Designing an antibody Fv against a RelE/ParE family protein

A surface that mixes hydrocarbon with charge poses a chemical problem: a binder must cover the nonpolar side chains while compensating the polar groups for any water they lose. The site considered here, on a RelE/ParE family plasmid stabilization system protein from Capnocytophaga, is such a surface. Its helices and strands set leucine, isoleucine and valine beside glutamate, aspartate and arginine.

Target sequence: MEVNWTNEAIESLRETLSYWSERNHSDVYSNKIIDEVESIETFLKEKPTQLSRFIEKIKLYKILIMKGKFALYYDFIEEENVIIIKFFRSTKQKPIGE

Starting Fv: VH: QVQLVQSGAEVKKPGSSVKVSCKASGYYFKVNSISWVRQAPGQGLEYLGYIDVADGETNYNEKFKGRVTITADKSTSTAYMELSSLRSEDTAVYYCARIRNTFFNGSALDVWGQGTMVTVSS VL: DVVMTQSPLSLPVTLGQPASISCRSSQSLKNLFGRDFLNWFQQRPGQSPRRLIYKASDRASGVPDRFSGSGSGTDFTLKISRVEAEDVGVYYCMQNRQYPYTFGQGTKLEIK

This is the structural model for those sequences.
Amino acid sequence: MEVNWTNEAIESLRETLSYWSERNHSDVYSNKIIDEVESIETFLKEKPTQLSRFIEKIKLYKILIMKGKFALYYDFIEEENVIIIKFFRSTKQKPIGE
Amino acid sequence: QVQLVQSGAEVKKPGSSVKVSCKASGYYFKVNSISWVRQAPGQGLEYLGYIDVADGETNYNEKFKGRVTITADKSTSTAYMELSSLRSEDTAVYYCARIRNTFFNGSALDVWGQGTMVTVSS
Amino acid sequence: DVVMTQSPLSLPVTLGQPASISCRSSQSLKNLFGRDFLNWFQQRPGQSPRRLIYKASDRASGVPDRFSGSGSGTDFTLKISRVEAEDVGVYYCMQNRQYPYTFGQGTKLEIK
Repeated sequence: MEVNWTNEAIESLRETLSYWSERNHSDVYSNKIIDEVESIETFLKEKPTQLSRFIEKIKLYKILIMKGKFALYYDFIEEENVIIIKFFRSTKQKPIGE
Repeated sequence: QVQLVQSGAEVKKPGSSVKVSCKASGYYFKVNSISWVRQAPGQGLEYLGYIDVADGETNYNEKFKGRVTITADKSTSTAYMELSSLRSEDTAVYYCARIRNTFFNGSALDVWGQGTMVTVSS
Repeated sequence: DVVMTQSPLSLPVTLGQPASISCRSSQSLKNLFGRDFLNWFQQRPGQSPRRLIYKASDRASGVPDRFSGSGSGTDFTLKISRVEAEDVGVYYCMQNRQYPYTFGQGTKLEIK
């Protein structure tokens, strides 16, 4: 099982990390986000759908991180044995497909 | 299992071109990248460039700019590297290697092809 | 381009002895988020390179725990705690902080 990212998801995460590091004048919060994203990648490789909600309208799984502050939206392509992270968003934004 | 399989050895004359193929299997080719690295006999490793398979974006080492072209065919899960205006100093083993498209740097050149020997001689 | 400098270039060792290889970069390999863009590769005779270490200290899947990486910024070390016969080959560090990716000159490890 591999976890891959779209370029859009990578850019969203990068922008979020830069925003919080700049606002806080510190990388502490951004590093927590990074650590949790790394942990979620590992978790999804083992249990790809266990803690996620499937969003029928867009056919993607959604999992929350940082105590519900952010969401990862991903495709699980079972026949290819791959997870593709398609979106990373703050939960203060409008949910995708809801 | 993730695998990169390259085309066979080639012998070329100076001034000609070579095109090496790299067929991927065991992973989702369409969202990842393929790099090319070469190694002259008895020498170290030298990076040529990459293609982002998702959007076709390429980046070439400036030392080879104008002579190297990297392409990918999503339908066959195959990347190609073409080196033109060959010189004897281009004699090397050419490797393809995968870059996984992920935020973190833990994915660069994690899987390598078997290598393709390209010999440039008169 | 980022210059990567390895030391030593030749490393004869006795079986079971520890080995240490140094890699220095001409500029910091640390990104904004404290991750080091440094990798170690092993190339056994007649084979393709194989990744051993990424992020300066993380072992790739299937790599024995006798291999460890350390360092940060510009100075990095690969250690083999007890050298085995299968460890013969050339070891390369590589930075992936910026394109083009660049390699050290290589360190040839041989059993004495």

All structures, and all judgments of whether an edit helps, harms or preserves binding, are computed rather than measured. Residues are numbered sequentially along each chain, not by an antibody scheme. Each mutant is made from the running best and compared with it, beginning with the starting Fv.

1. Heavy-chain F104S removes a CDR-H3 ring that rests against target I34, V37 and E38. The edit is worth a look, because it hardly moves predicted binding. Serine only grazes target E38 and E41, while heavy-chain F103 gains target I34 and loses R14, so the neighboring ring may compensate. The starting Fv remains the running best.

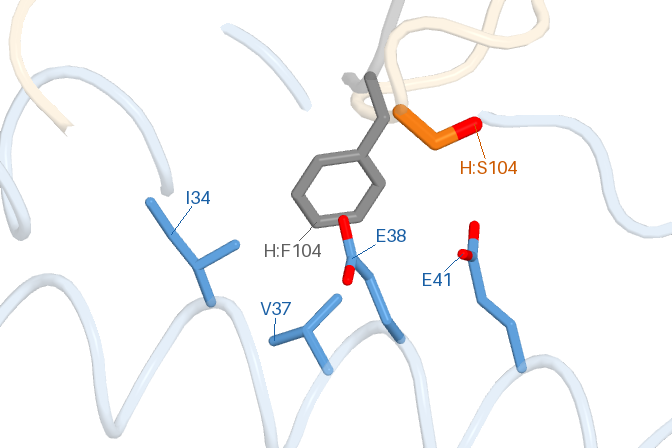
Heavy-chain F104S beside target I34, V37, E38 and E41, with the old side chain gray, the new one orange and target residues blue. In every panel, a dashed line is a polar contact in that particular model; some don't hold up in repeat predictions, and the text doesn't count them.

2. Heavy-chain Y28W, F103L and F104K are made together. The tyrosine lies against target I77, E80, V82 and I84, heavy-chain F103 against target L13, R14 and L17, and heavy-chain F104 against target I34, V37 and E38. The binder with these edits is a far weaker predicted hit than the running best and is set aside. It cannot be placed reliably on the target, so contacts cannot identify the cause.

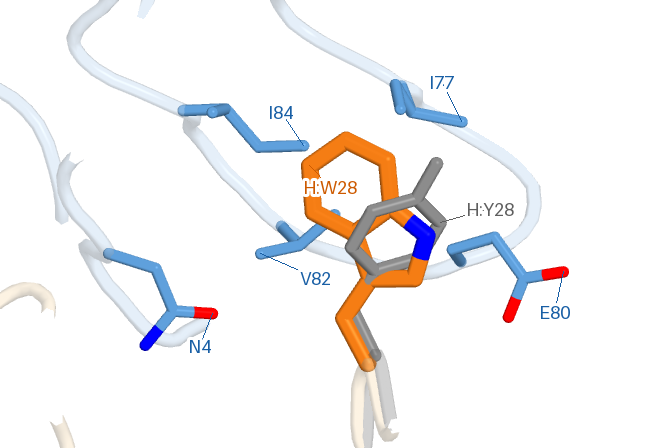
Heavy-chain Y28W, overlaid on the earlier pose, with target N4, I77, E80, V82 and I84.

3. Heavy-chain N101K replaces a CDR-H3 asparagine that hydrogen-bonds to target N7 and, through both main chain and side chain, to the backbone of target W5. Predicted engagement of the target intensifies, and this mutant becomes the running best. Lysine gives up the side-chain bond to target W5, keeps the others and packs against target I10. Its long hydrocarbon stem probably suits that isoleucine, enough to outweigh heavy-chain T102 losing its bond to target E41 and heavy-chain F104 leaving target V37.

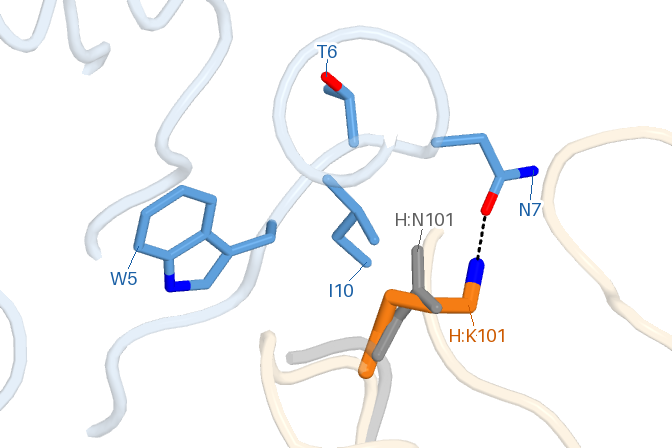
Heavy-chain N101K with target W5, T6, N7 and I10.

4. Heavy-chain V31I lengthens a CDR-H1 side chain that sits against target N4. The edit strengthens predicted binding and is carried forward. Isoleucine retains that contact and reaches target T6, suggesting that the extra carbon covers surface valine leaves open.

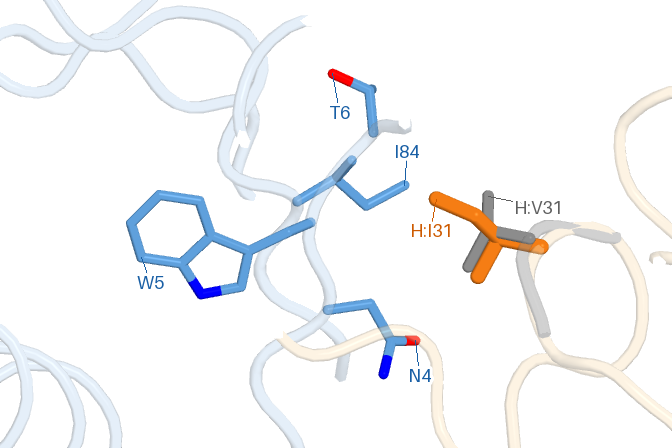
Heavy-chain V31I with target N4, W5, T6 and I84.

5. Heavy-chain F103M puts a flexible thioether in place of a ring that, in the current model, leans on target L13. Relative to the running best, the edit seems to leave modelled complex formation unaffected, and it is not kept. Methionine touches target W5, L13, V37 and E38, but the cost of ordering a flexible chain may cancel its wider reach.

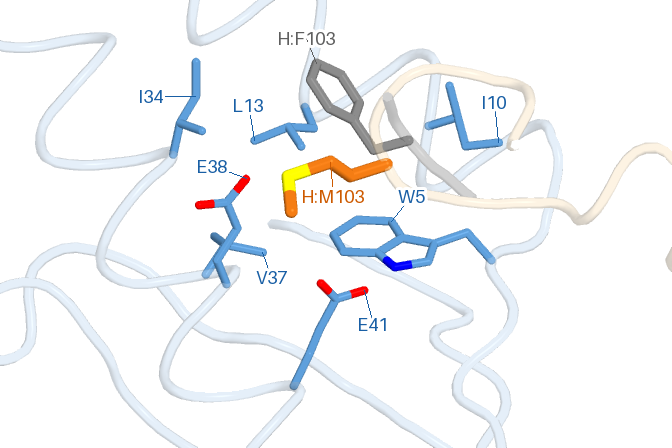
Heavy-chain F103M with target W5, L13, V37, E38 and nearby residues.

6. Heavy-chain Y28F and N32Y accompany light-chain R35H. The original tyrosine covers target I77, E80, V82 and I84, the asparagine hydrogen-bonds to target N4, and the arginine forms a salt bridge with target D35. The combination greatly impairs predicted binding and is dropped. No trustworthy complex emerges. Lost polar interactions or added bulk could be responsible, but the edits cannot be separated.

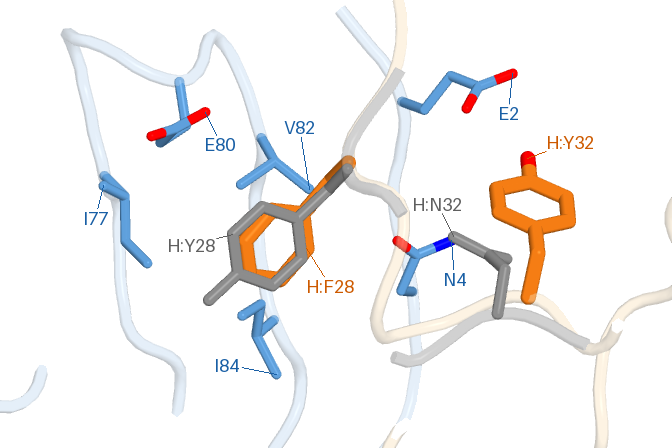
Heavy-chain Y28F and N32Y, overlaid on the earlier pose, with target E2, N4, I77, E80, V82 and I84.

7. Heavy-chain F104K introduces a positive charge where the ring meets target I34. The binder with this edit is a weaker predicted hit than the running best, which stands. Lysine lies along target E38 and forms a salt bridge with it, but leaves target I34. The ion pair may not repay the cost of stripping water from its charges and giving up the nonpolar contact.

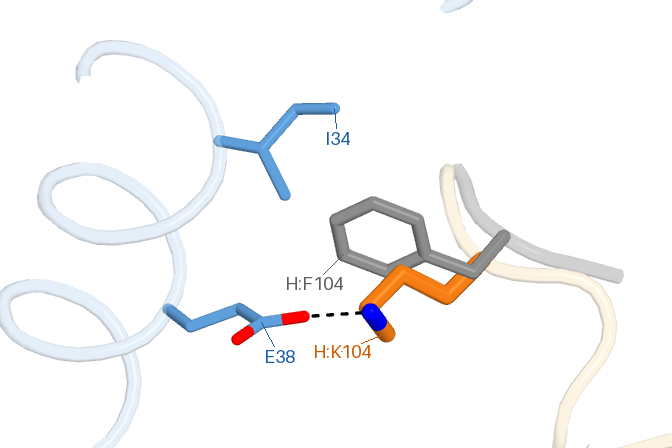
Heavy-chain F104K with target I34 and E38.

8. Heavy-chain R100K exchanges a CDR-H3 arginine that hydrogen-bonds to the backbone of target V3. Computed engagement of the target persists essentially unchanged, and arginine stays. Lysine instead makes a salt bridge with target E2, apparently trading one polar interaction for another of similar value.

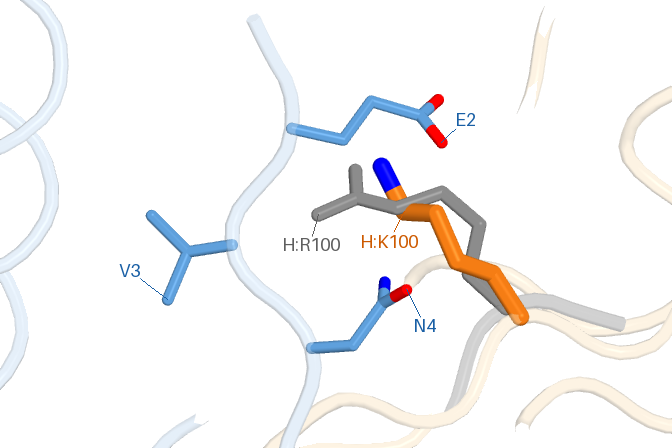
Heavy-chain R100K with target E2, V3 and N4.

9. Heavy-chain Y28F and T102I are combined with light-chain F33Y. Beforehand, the tyrosine contacts target I77, E80, V82 and I84, the threonine brushes target V3, W5 and I10, and the phenylalanine covers target L17, S18, S30 and I34. These edits sharply weaken predicted binding and are discarded. The modelled arrangement is too uncertain to explain why.

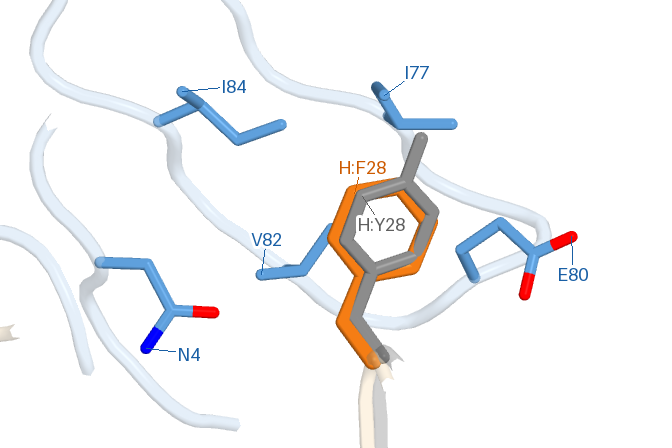
Heavy-chain Y28F, overlaid on the earlier pose, with target N4, I77, E80, V82 and I84.

10. Light-chain F33L shrinks the CDR-L1 residue that spans target L17, S18, S30 and I34. Relative to the running best, the edit seems to make little difference to predicted complex formation, so phenylalanine remains. Leucine holds only target L17, which may therefore be the most useful part of that patch.

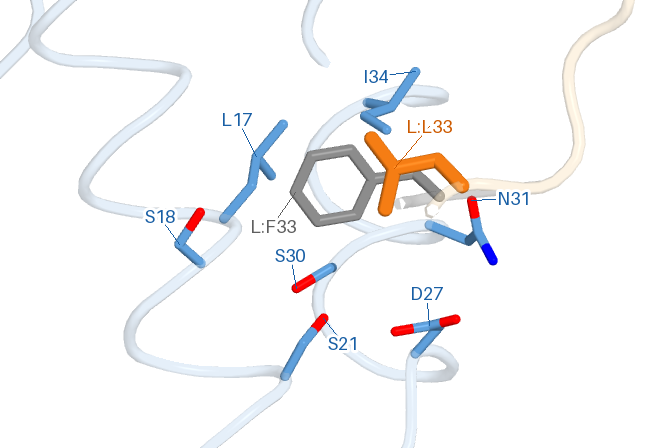
Light-chain F33L with target L17, S18, S30, I34 and nearby residues.

11. Heavy-chain F103L substitutes a branched side chain for the ring on target L13. The edit is worth a look, because it impairs predicted binding even though leucine contacts target W5, L13 and V37. Those contacts do not explain the loss, though leucine's shape may fit less well than a flat ring or an unbranched methionine. The edit is not kept.

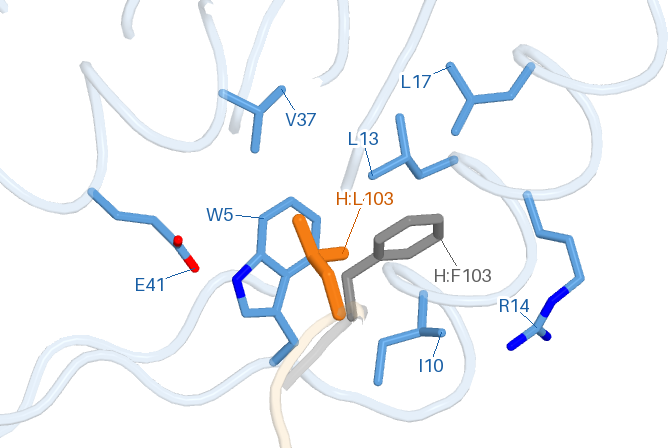
Heavy-chain F103L with target W5, L13, V37 and nearby residues.

12. Heavy-chain F103M and N105G are made with light-chain G34A. The phenylalanine touches target L13, while the other original residues have no persistent target contact. The binder with these edits is a stronger predicted hit and becomes the running best. Methionine nestles among target W5, L13, I34 and V37, the new glycine skims target I10 and R14, and the alanine finds no regular partner. Since methionine alone is neutral, the gain presumably needs at least one companion edit, perhaps through a change in loop conformation.

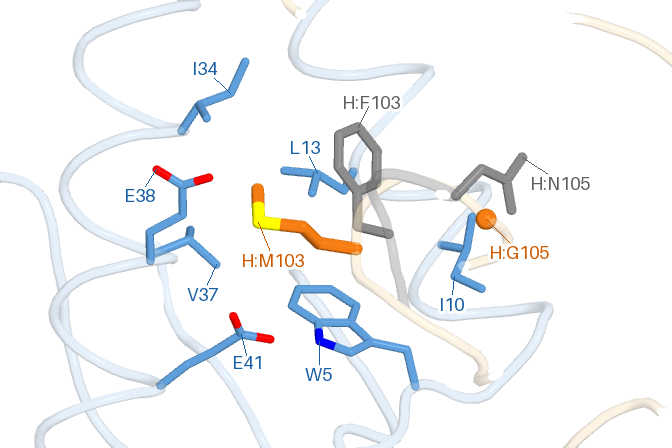
Heavy-chain F103M and N105G with target W5, I10, L13, I34, V37, E38 and E41.

13. Heavy-chain I31H and R100H replace the isoleucine on target N4 and T6 and the arginine bonded to the backbone of target V3. Predicted engagement of the target wanes steeply, and neither edit is retained. Heavy-chain H31 touches target N4 and I84 but loses T6, while heavy-chain H100 rests on target E2 and hydrogen-bonds to N4 and the V3 backbone. Farther away, heavy-chain M103 leaves target I34, and light-chain R35 loses its salt bridge with target D35. The mostly uncharged rings may shift the whole interface, though neither can be blamed alone.

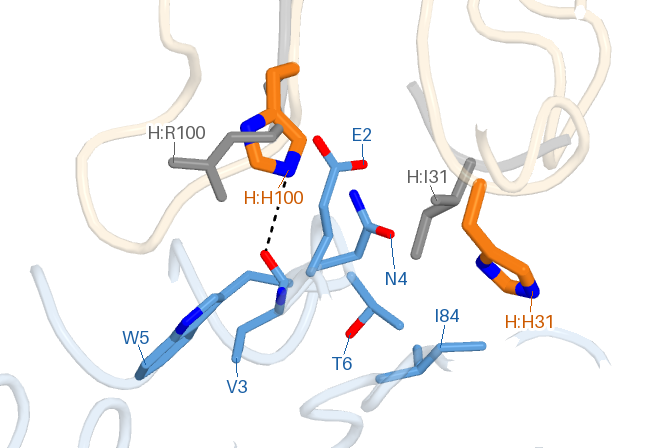
Heavy-chain I31H and R100H with target E2, V3, N4, W5, T6 and I84.

14. Heavy-chain F104Y adds a hydroxyl to the ring on target I34, and light-chain N31D puts a negative charge at a CDR-L1 position with no lasting target contact. The pair strengthens predicted binding and is carried forward. Tyrosine keeps target I34 and hydrogen-bonds to E38, while aspartate forms a salt bridge with target R14. Each adds a complementary polar group with little change in shape, and either or both may supply the gain.

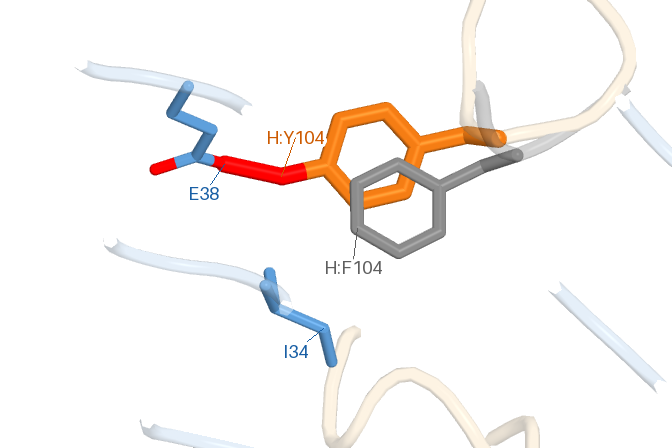
Heavy-chain F104Y with target I34 and E38.

15. Heavy-chain Y104Q swaps the tyrosine serving target I34 and E38 for a flexible amide. Relative to the running best, the edit seems to disfavor modelled complex formation, and tyrosine stays. Glutamine loses both interactions and only just reaches target R14. Combined packing and hydrogen bonding probably matter in this background, although the starting Fv tolerates serine here.

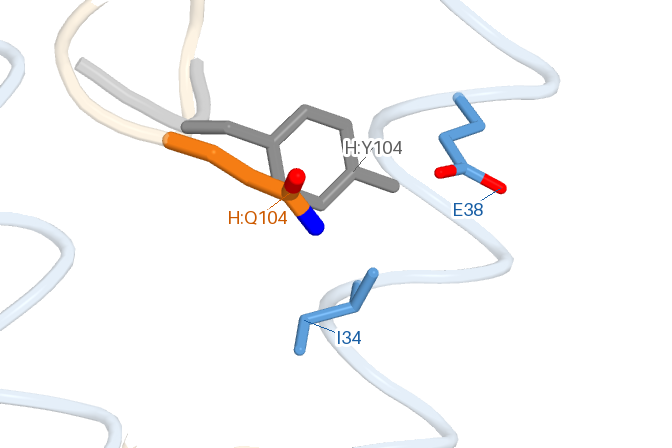
Heavy-chain Y104Q with target I34 and E38.

16. Heavy-chain R100K is paired with light-chain F33L. The arginine bonds to the backbone of target V3, and the phenylalanine now covers target L13, R14, L17 and I34. Together the edits do not appreciably move predicted binding, and the running best stands. Lysine lies against target E2 in a salt bridge, and leucine retains target L17 and I34. As in the single mutants, each seems an adequate chemical substitute.

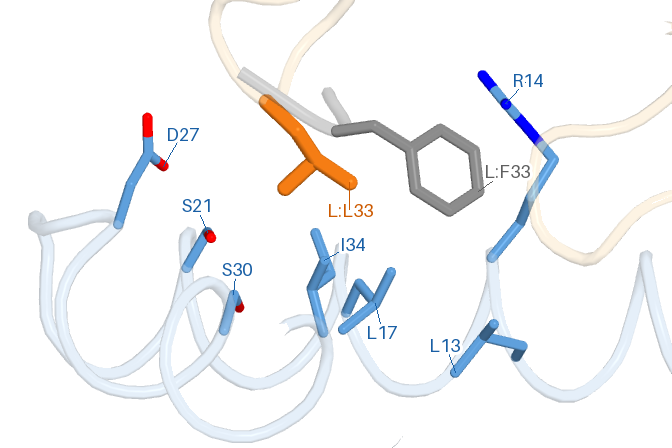
Light-chain F33L with target L13, R14, L17, I34 and nearby residues.

The overall best is mutant 14, which is predicted to bind far better than the starting Fv. It carries heavy-chain V31I, N101K, F103M, F104Y and N105G, with light-chain N31D and G34A, and its interface is modelled with confidence.

Final Fv: VH: QVQLVQSGAEVKKPGSSVKVSCKASGYYFKINSISWVRQAPGQGLEYLGYIDVADGETNYNEKFKGRVTITADKSTSTAYMELSSLRSEDTAVYYCARIRKTMYGGSALDVWGQGTMVTVSS VL: DVVMTQSPLSLPVTLGQPASISCRSSQSLKDLFARDFLNWFQQRPGQSPRRLIYKASDRASGVPDRFSGSGSGTDFTLKISRVEAEDVGVYYCMQNRQYPYTFGQGTKLEIK

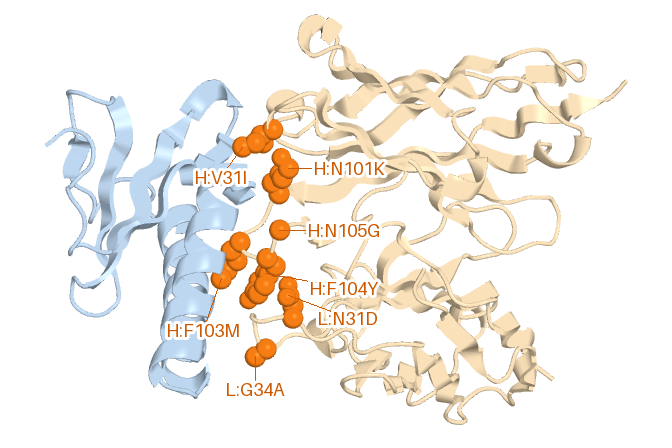
The whole final complex, with the target pale blue, the binder pale orange and side chains that differ from the start as orange spheres.

Around the target's strands, the predictions favor hydrogen bonds supported by hydrocarbon packing. Heavy-chain I31 covers target N4 and T6, while heavy-chain K101 pairs with the backbone of target W5, bonds to N7 and reaches I10. Heavy-chain position 100 accepts arginine or lysine. Heavy-chain N32, D52 and R98 provide polar partners for target N4, N7 and E2, and heavy-chain Y28 covers the patch around target V82, though none of these is tested alone.

On the helices, the predictions favor a nonpolar center bordered by complementary polar groups. Heavy-chain position 103 takes methionine or phenylalanine against target L13, and light-chain position 33 takes phenylalanine or leucine against target L17. Heavy-chain Y104 serves both target I34 and E38. At the border, light-chain D31 meets target R14, light-chain R35 meets target D35 and E38, and light-chain K55 also pairs with target E38. Heavy-chain G105 and light-chain A34 are supported only as a set with heavy-chain M103.

The predictions disfavor leucine at heavy-chain 103, lysine or glutamine at heavy-chain 104, and paired histidines at heavy-chain 31 and 100. They also suggest caution with heavy-chain Y28, since every mutant that alters it fares far worse, although each carries other edits too.